Target, a Tir chaperone (CesT) family protein from Comamonadaceae: MRQLEQVLAEFGRDIGLQGLEPGASGDVQLRLASGALLGASMQGEEVVLHYAEPVQFDTARLVFKGMQRVAQSETAADPVQIGWRQTAQGEWLVAGTRLPLERLNAREVHRLGGHLQTWLAQLR

Starting nanobody, numbered sequentially along the chain: QVQLVESGGGLVQAGGSLRLSCAASGFTVSSNSMHWYRQAPGKEREWVAAIKAGGGSTHYADSVKGRFTISRDNAKNTVYLQMNSLKPEDTAVYYCNVDVGRGGSFPTDYWGQGTQVTVSA

Folding the sequences together gives this model.
Amino acid sequence: MRQLEQVLAEFGRDIGLQGLEPGASGDVQLRLASGALLGASMQGEEVVLHYAEPVQFDTARLVFKGMQRVAQSETAADPVQIGWRQTAQGEWLVAGTRLPLERLNAREVHRLGGHLQTWLAQLR
Amino acid sequence: QVQLVESGGGLVQAGGSLRLSCAASGFTVSSNSMHWYRQAPGKEREWVAAIKAGGGSTHYADSVKGRFTISRDNAKNTVYLQMNSLKPEDTAVYYCNVDVGRGGSFPTDYWGQGTQVTVSA
Repeated sequence: MRQLEQVLAEFGRDIGLQGLEPGASGDVQLRLASGALLGASMQGEEVVLHYAEPVQFDTARLVFKGMQRVAQSETAADPVQIGWRQTAQGEWLVAGTRLPLERLNAREVHRLGGHLQTWLAQLR
Repeated sequence: QVQLVESGGGLVQAGGSLRLSCAASGFTVSSNSMHWYRQAPGKEREWVAAIKAGGGSTHYADSVKGRFTISRDNAKNTVYLQMNSLKPEDTAVYYCNVDVGRGGSFPTDYWGQGTQVTVSA
């Protein structure tokens, strides 16, 4: 928890938001200008970073394409999991990757966030 | 979750007063410069007021100087806009904002959903 707090405070300073902190459940989510969501969640000793984009049509087809890409991908250094989520704001295509909390720092949040963003962009 | 939630809008007669609130979560209000904007129907969003990080100096658009006061309560992580001597031209949706992220991979705009202020003649 305290390492995540330190990482988020540093990442927040990098993007100009001072005092960024995790919620009570050890999670955080940012809404980007594009409408996409970038977030982090603690799961045991790992952190899951996620990037979500709104889907306006045919969510099932996009999820299926993503699963095919995951299955066809060479071993990537940073493996991506893909999923779907429905919220009050609509349907979302979600890409996530996980890493040990001990490896997390603000540079990795920037790099992996960009990796997830690019990964979803290439799917469309 | 980083979030801004505006409240306190409503219908008021000209000359009246309203106090808007912007409750923030996921970041520290006093460590950031916070802004109020407004948007009337058919017009571009316009800046209204700012309260700076740290020392809390305040700044206002000419159209509201002397009538509006921006303030914050650090214990509640909340920003306020006290609006006095309201005029019909103050009718708009009012938005709270923290201006973040420039030149990075993740351009971030944090705006609330807005709160409607309607000033009747």

The site comprised the target's Gly16–Gly23 loop, the Asp27–Leu32 strand with adjoining Ala33, and a largely nonpolar patch including Phe11, Ile15, Leu38, His110 and Gly113. The binder's CDR1 lay along the loop, while CDR3 reached loop, strand and patch. All structures and binding outcomes here came from computation, and none was measured. Each variant was compared with the baseline, the best design at that point.

For Tyr110His, in CDR3, predicted affinity went down. The tyrosine had packed against target Leu30 and Arg31 and hydrogen-bonded to the Arg31 backbone. The variant had no reliable pose, but a smaller, more polar ring was plausibly a poorer partner for leucine.

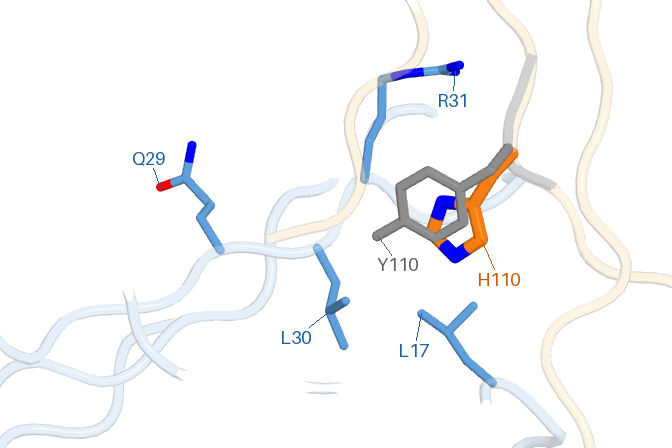
Tyr110His laid onto the earlier pose, with the old side chain gray, the new one orange and target Leu17, Gln29, Leu30 and Arg31 blue. Throughout, dashed lines are the polar contacts of just the one model drawn; a bond that most other predictions lack is treated as absent in the text.

Modelled engagement of the target by the Asp109Trp variant waned. This CDR3 aspartate had rested against target Ala33. No dependable pose emerged, so it remained unclear whether the indole's bulk or the lost charge mattered more.

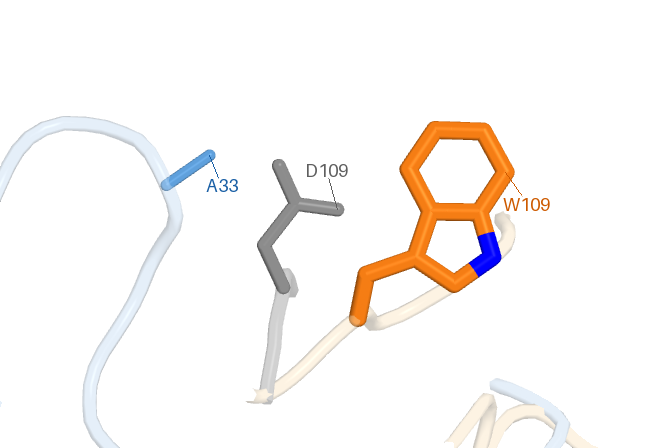
Asp109Trp laid onto the earlier pose, beside target Ala33.

With Phe27Ile, in CDR1, the computed association seemed to deteriorate. The phenylalanine had packed against target Leu17, and the variant could not be placed with confidence. Isoleucine is also hydrophobic, which suggested that the ring's size or flat shape counted.

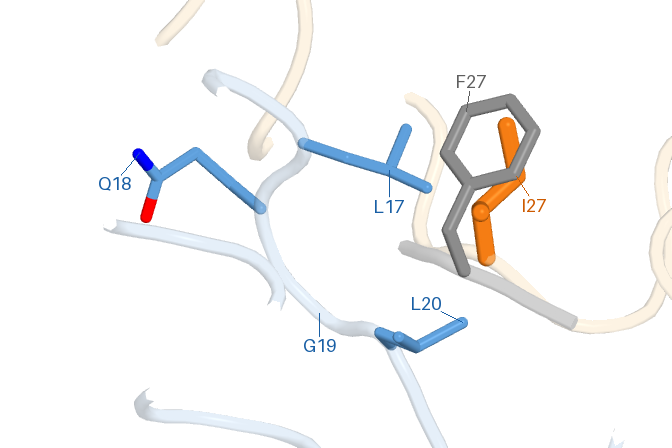
Phe27Ile near target Leu17, Gln18, Gly19 and Leu20.

Predicted affinity decreased following the paired edits Ser31Arg and Phe106Asn. In CDR1, Ser31 had leaned on target Gln18. In CDR3, Phe106 had lain against target Phe11, Leu32, Leu38, His110, Gly113 and Gly114. A small amide seemed ill suited to that patch, but the pose was uncertain and this variant could not separate the edits.

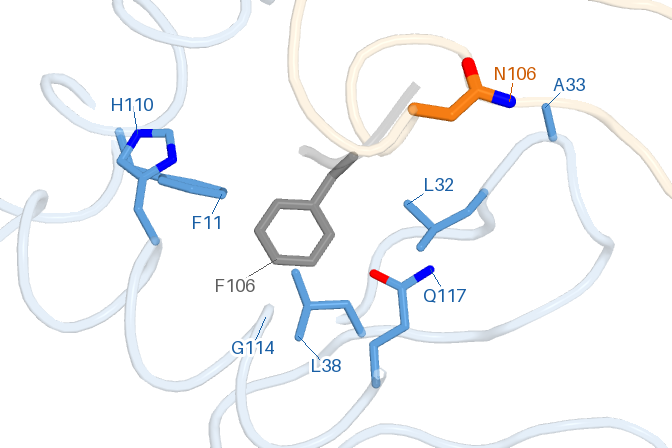
Phe106Asn among target residues including Phe11, Leu32, Leu38 and His110.

Phe27Pro was a setback for predicted binding. It removed the CDR1 ring that had met target Leu17 and left no trustworthy pose. Proline also constrains the backbone, but the simplest reading of both edits here was that neither could replace the aromatic packing.

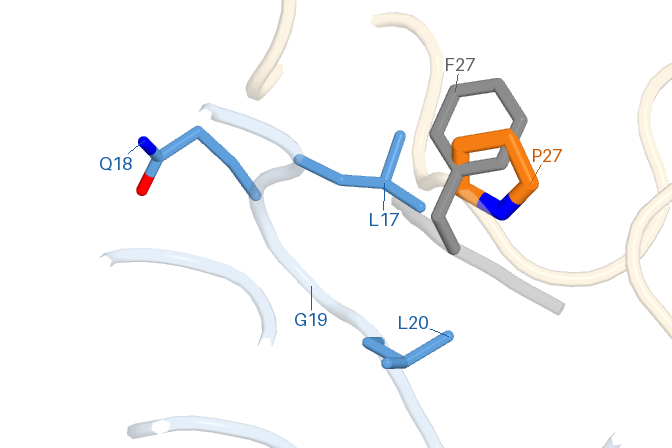
Phe27Pro beside target Leu17 through Leu20.

For Tyr110Phe, predicted affinity went up. The binder's ring gave up its packing on target Arg31 and the hydrogen bond to that residue's backbone, and now lay against target Leu17 as well as Leu30. Removing the hydroxyl probably suited these leucines, a preference for a nonpolar ring that also fitted the histidine result. This variant became the baseline.

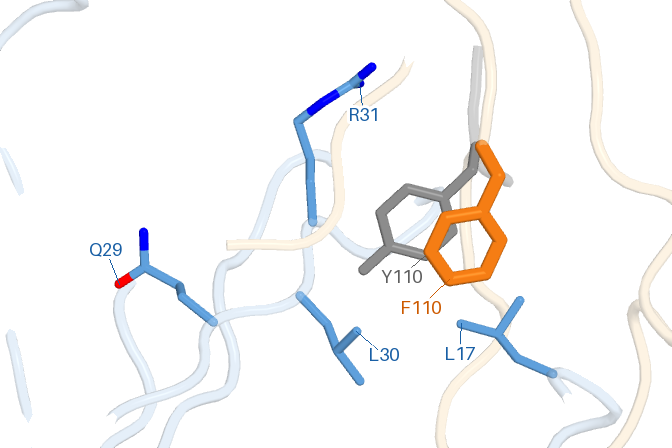
Tyr110Phe with target Leu17, Gln29, Leu30 and Arg31.

Modelled engagement weakened when Arg102Thr and Asp109Asn were combined in CDR3. Neither residue at binder position 102 made steady target contact. In this baseline, Asp109 formed a salt bridge with target Arg31. Asparagine kept the backbone hydrogen bond to Arg31 and the packing on Ala33 but lost the charge pairing. That was the likelier cause, although the edits were not tested apart.

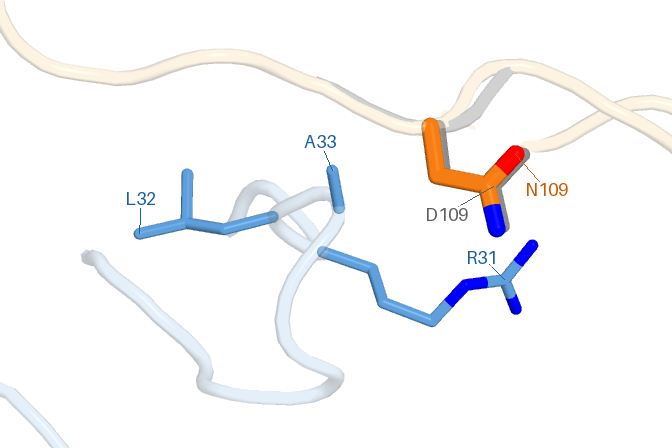
Asp109Asn beside target Arg31, Leu32 and Ala33.

With Gly101Phe, the computed association appeared to deteriorate sharply. This CDR3 glycine had only grazed target Ile15 and Gly16, and the variant found no convincing pose. There may have been no room for a ring, or the loop may have needed glycine's backbone freedom.

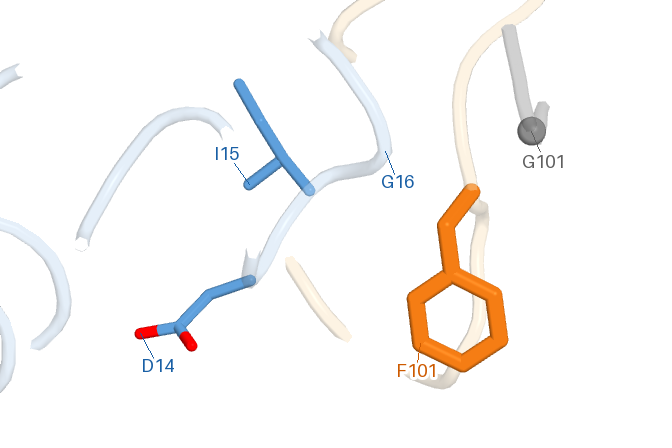
Gly101Phe near target Asp14, Ile15 and Gly16.

Following Phe106Asn alone, predicted affinity fell steeply. The binder's ring had covered target Phe11, Leu32, Leu38, His110 and Gly113, and without it no reliable pose remained. The edit was thus damaging by itself, presumably because a short polar side chain could not replace that broad hydrophobic contact.

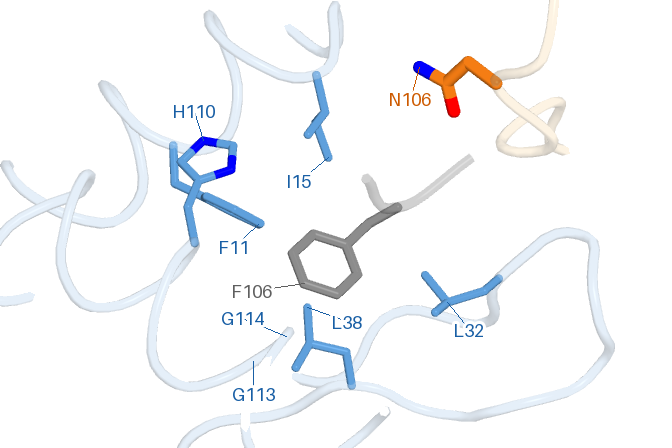
Phe106Asn laid onto the earlier pose, among target residues including Phe11, Ile15, Leu32, Leu38 and His110.

Introduced into CDR3, Pro107Leu was a large setback for modelled binding. The proline had made a main-chain hydrogen bond with target Ala33, whereas the variant's placement was uncertain. Leucine can make the same bond, so the cost may have come from loosening the backbone next to the binder's Phe106.

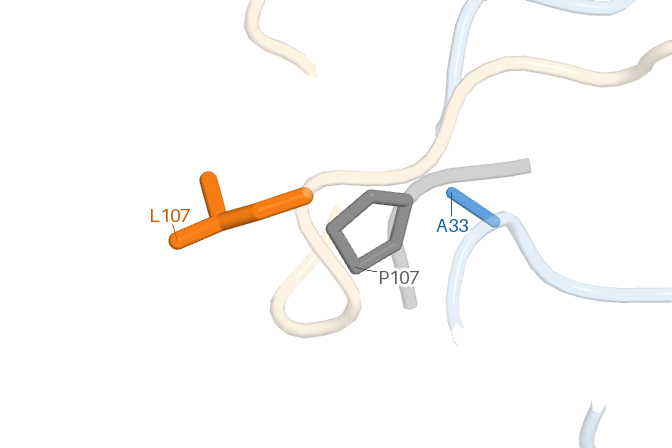
Pro107Leu beside target Ala33.

For Ser31Thr with Phe106Leu, predicted affinity went far down. The binder's Ser31 had only brushed target Gln18, while Phe106 had occupied the patch around target Phe11 and Leu38. No dependable pose resulted. Leucine may have been too small to cover the patch, though a contribution from the threonine could not be excluded.

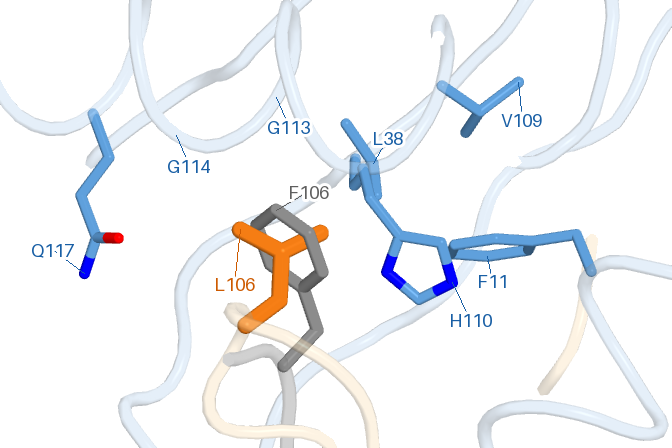
Phe106Leu among target residues including Phe11, Leu38, His110 and Gly113.

Computed engagement of the target by the Gly26Gln variant intensified greatly. The CDR1 glycine had offered only a main-chain hydrogen bond with target Glu21. Glutamine kept it, added side-chain hydrogen bonds to the backbones of target Glu21 and Asp27, and packed against target Gly23. Elsewhere, binder Thr28 gained a backbone bond with target Gln18, and binder Val2 lost contact with target Leu17. The long, neutral amide seemed well matched to exposed backbone groups, and the edit was carried forward.

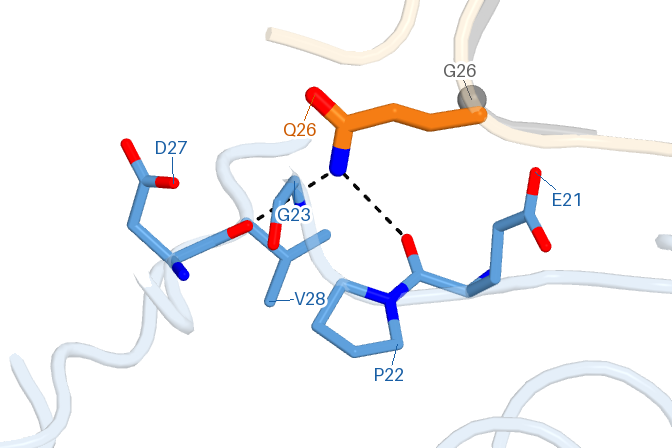
Gly26Gln with target Glu21, Pro22, Gly23, Asp27 and Val28.

With Pro107Ile, the predicted association seemed to worsen. Isoleucine retained the backbone bond with target Ala33 and even added packing against it, so the contacts did not explain the decline. As with leucine, the loss of proline's rigidity was a possible cause.

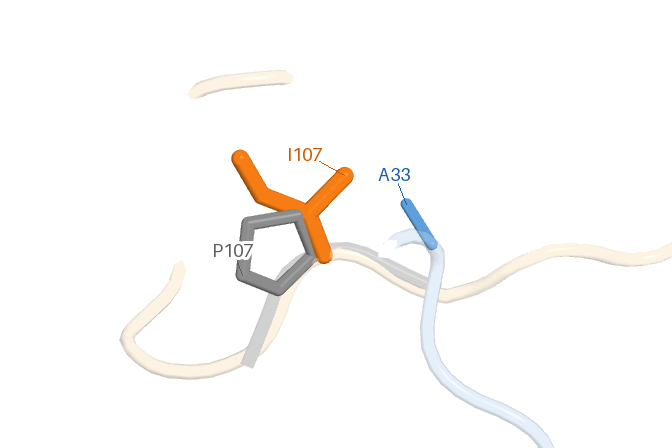
Pro107Ile next to target Ala33.

Modelled affinity decreased following Asp99Lys and Pro107Ser, both in CDR3. Binder position 99 still only skimmed target Gly16, and serine kept the backbone bond with target Ala33. Binder Thr108 gained a hydrogen bond to the backbone of target Arg31, but Asp109 lost both its backbone bond and its salt bridge with that arginine. The loop may have shifted, though neither edit could be blamed alone.

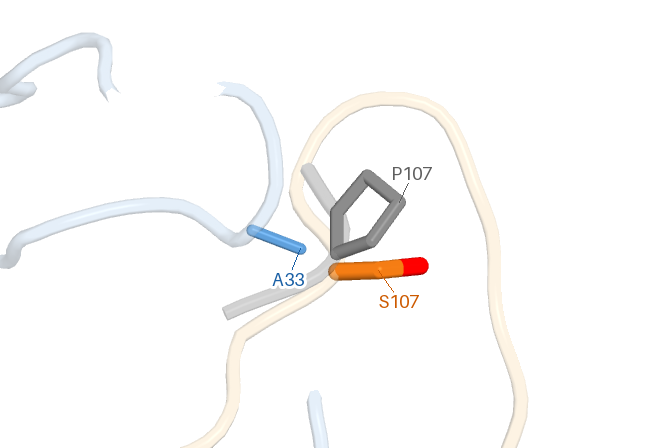
Pro107Ser next to target Ala33.

Introduced together into CDR3, Val100Leu and Thr108Leu were an improvement for predicted binding. Val100 had packed on target Gly16 and Leu17, while Leu100 met only Leu17. Thr108 had made just glancing contacts, whereas Leu108 packed against target Ile15, Leu17 and Leu30. Binder Val2 also gained contact with target Leu20, and Asp109 a further hydrogen bond with target Arg31. Lost were the bond from binder Thr28 to target Gln18 and the packing of binder Phe106 on target His110 and Phe110 on target Leu30. Fuller hydrophobic packing at position 108 was a plausible explanation, but neither edit was isolated. Both were kept.

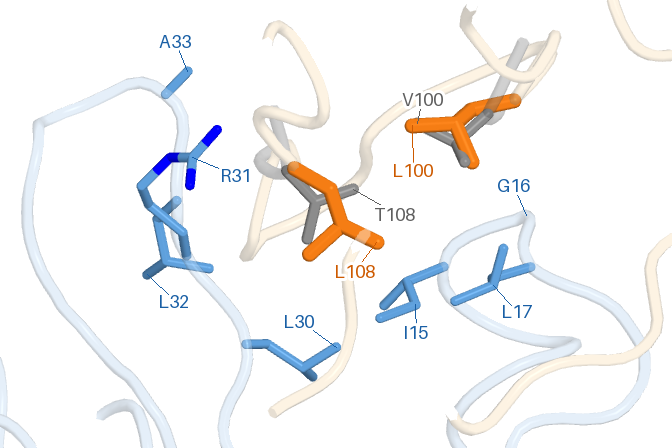
Thr108Leu and Val100Leu with target residues including Ile15, Gly16, Leu17 and Leu30.

The best design carried Gly26Gln, Val100Leu, Thr108Leu and Tyr110Phe. It had a confidently modelled interface and was predicted to bind far better than the start.

Final sequence: QVQLVESGGGLVQAGGSLRLSCAASQFTVSSNSMHWYRQAPGKEREWVAAIKAGGGSTHYADSVKGRFTISRDNAKNTVYLQMNSLKPEDTAVYYCNVDLGRGGSFPLDFWGQGTQVTVSA

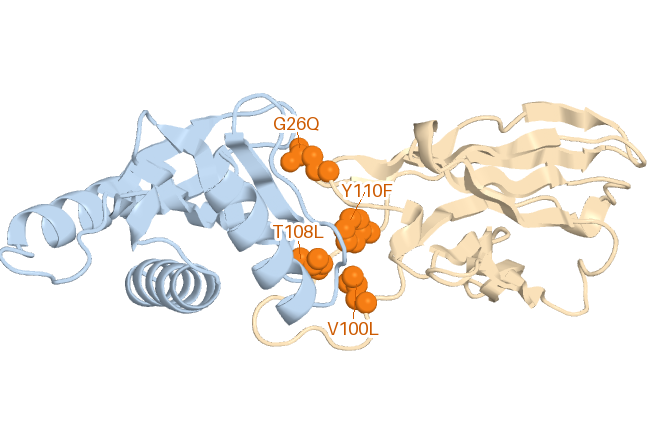
The final complex, with the target pale blue, the binder pale orange and side chains that differ from the start as orange spheres.

Overall, the predictions favored nonpolar cover for target Leu17 and its neighbors Ile15 and Leu30, supplied by the binder's Phe27, Val98, Phe110 and jointly introduced Leu100 and Leu108. They also favored phenylalanine at binder position 106, on the patch around target Phe11, Leu32 and Leu38. The preferred polar partners were glutamine at binder position 26, reaching the backbones of target Glu21 and Asp27, and aspartate at 109, pairing with target Arg31. Binder Gly101 and Pro107 were best left alone, probably for the sake of loop shape. The predictions argued against bulk at binder position 101, removal of the charge at 109, nonaromatic residues at 27 or 106, and a more polar ring at 110.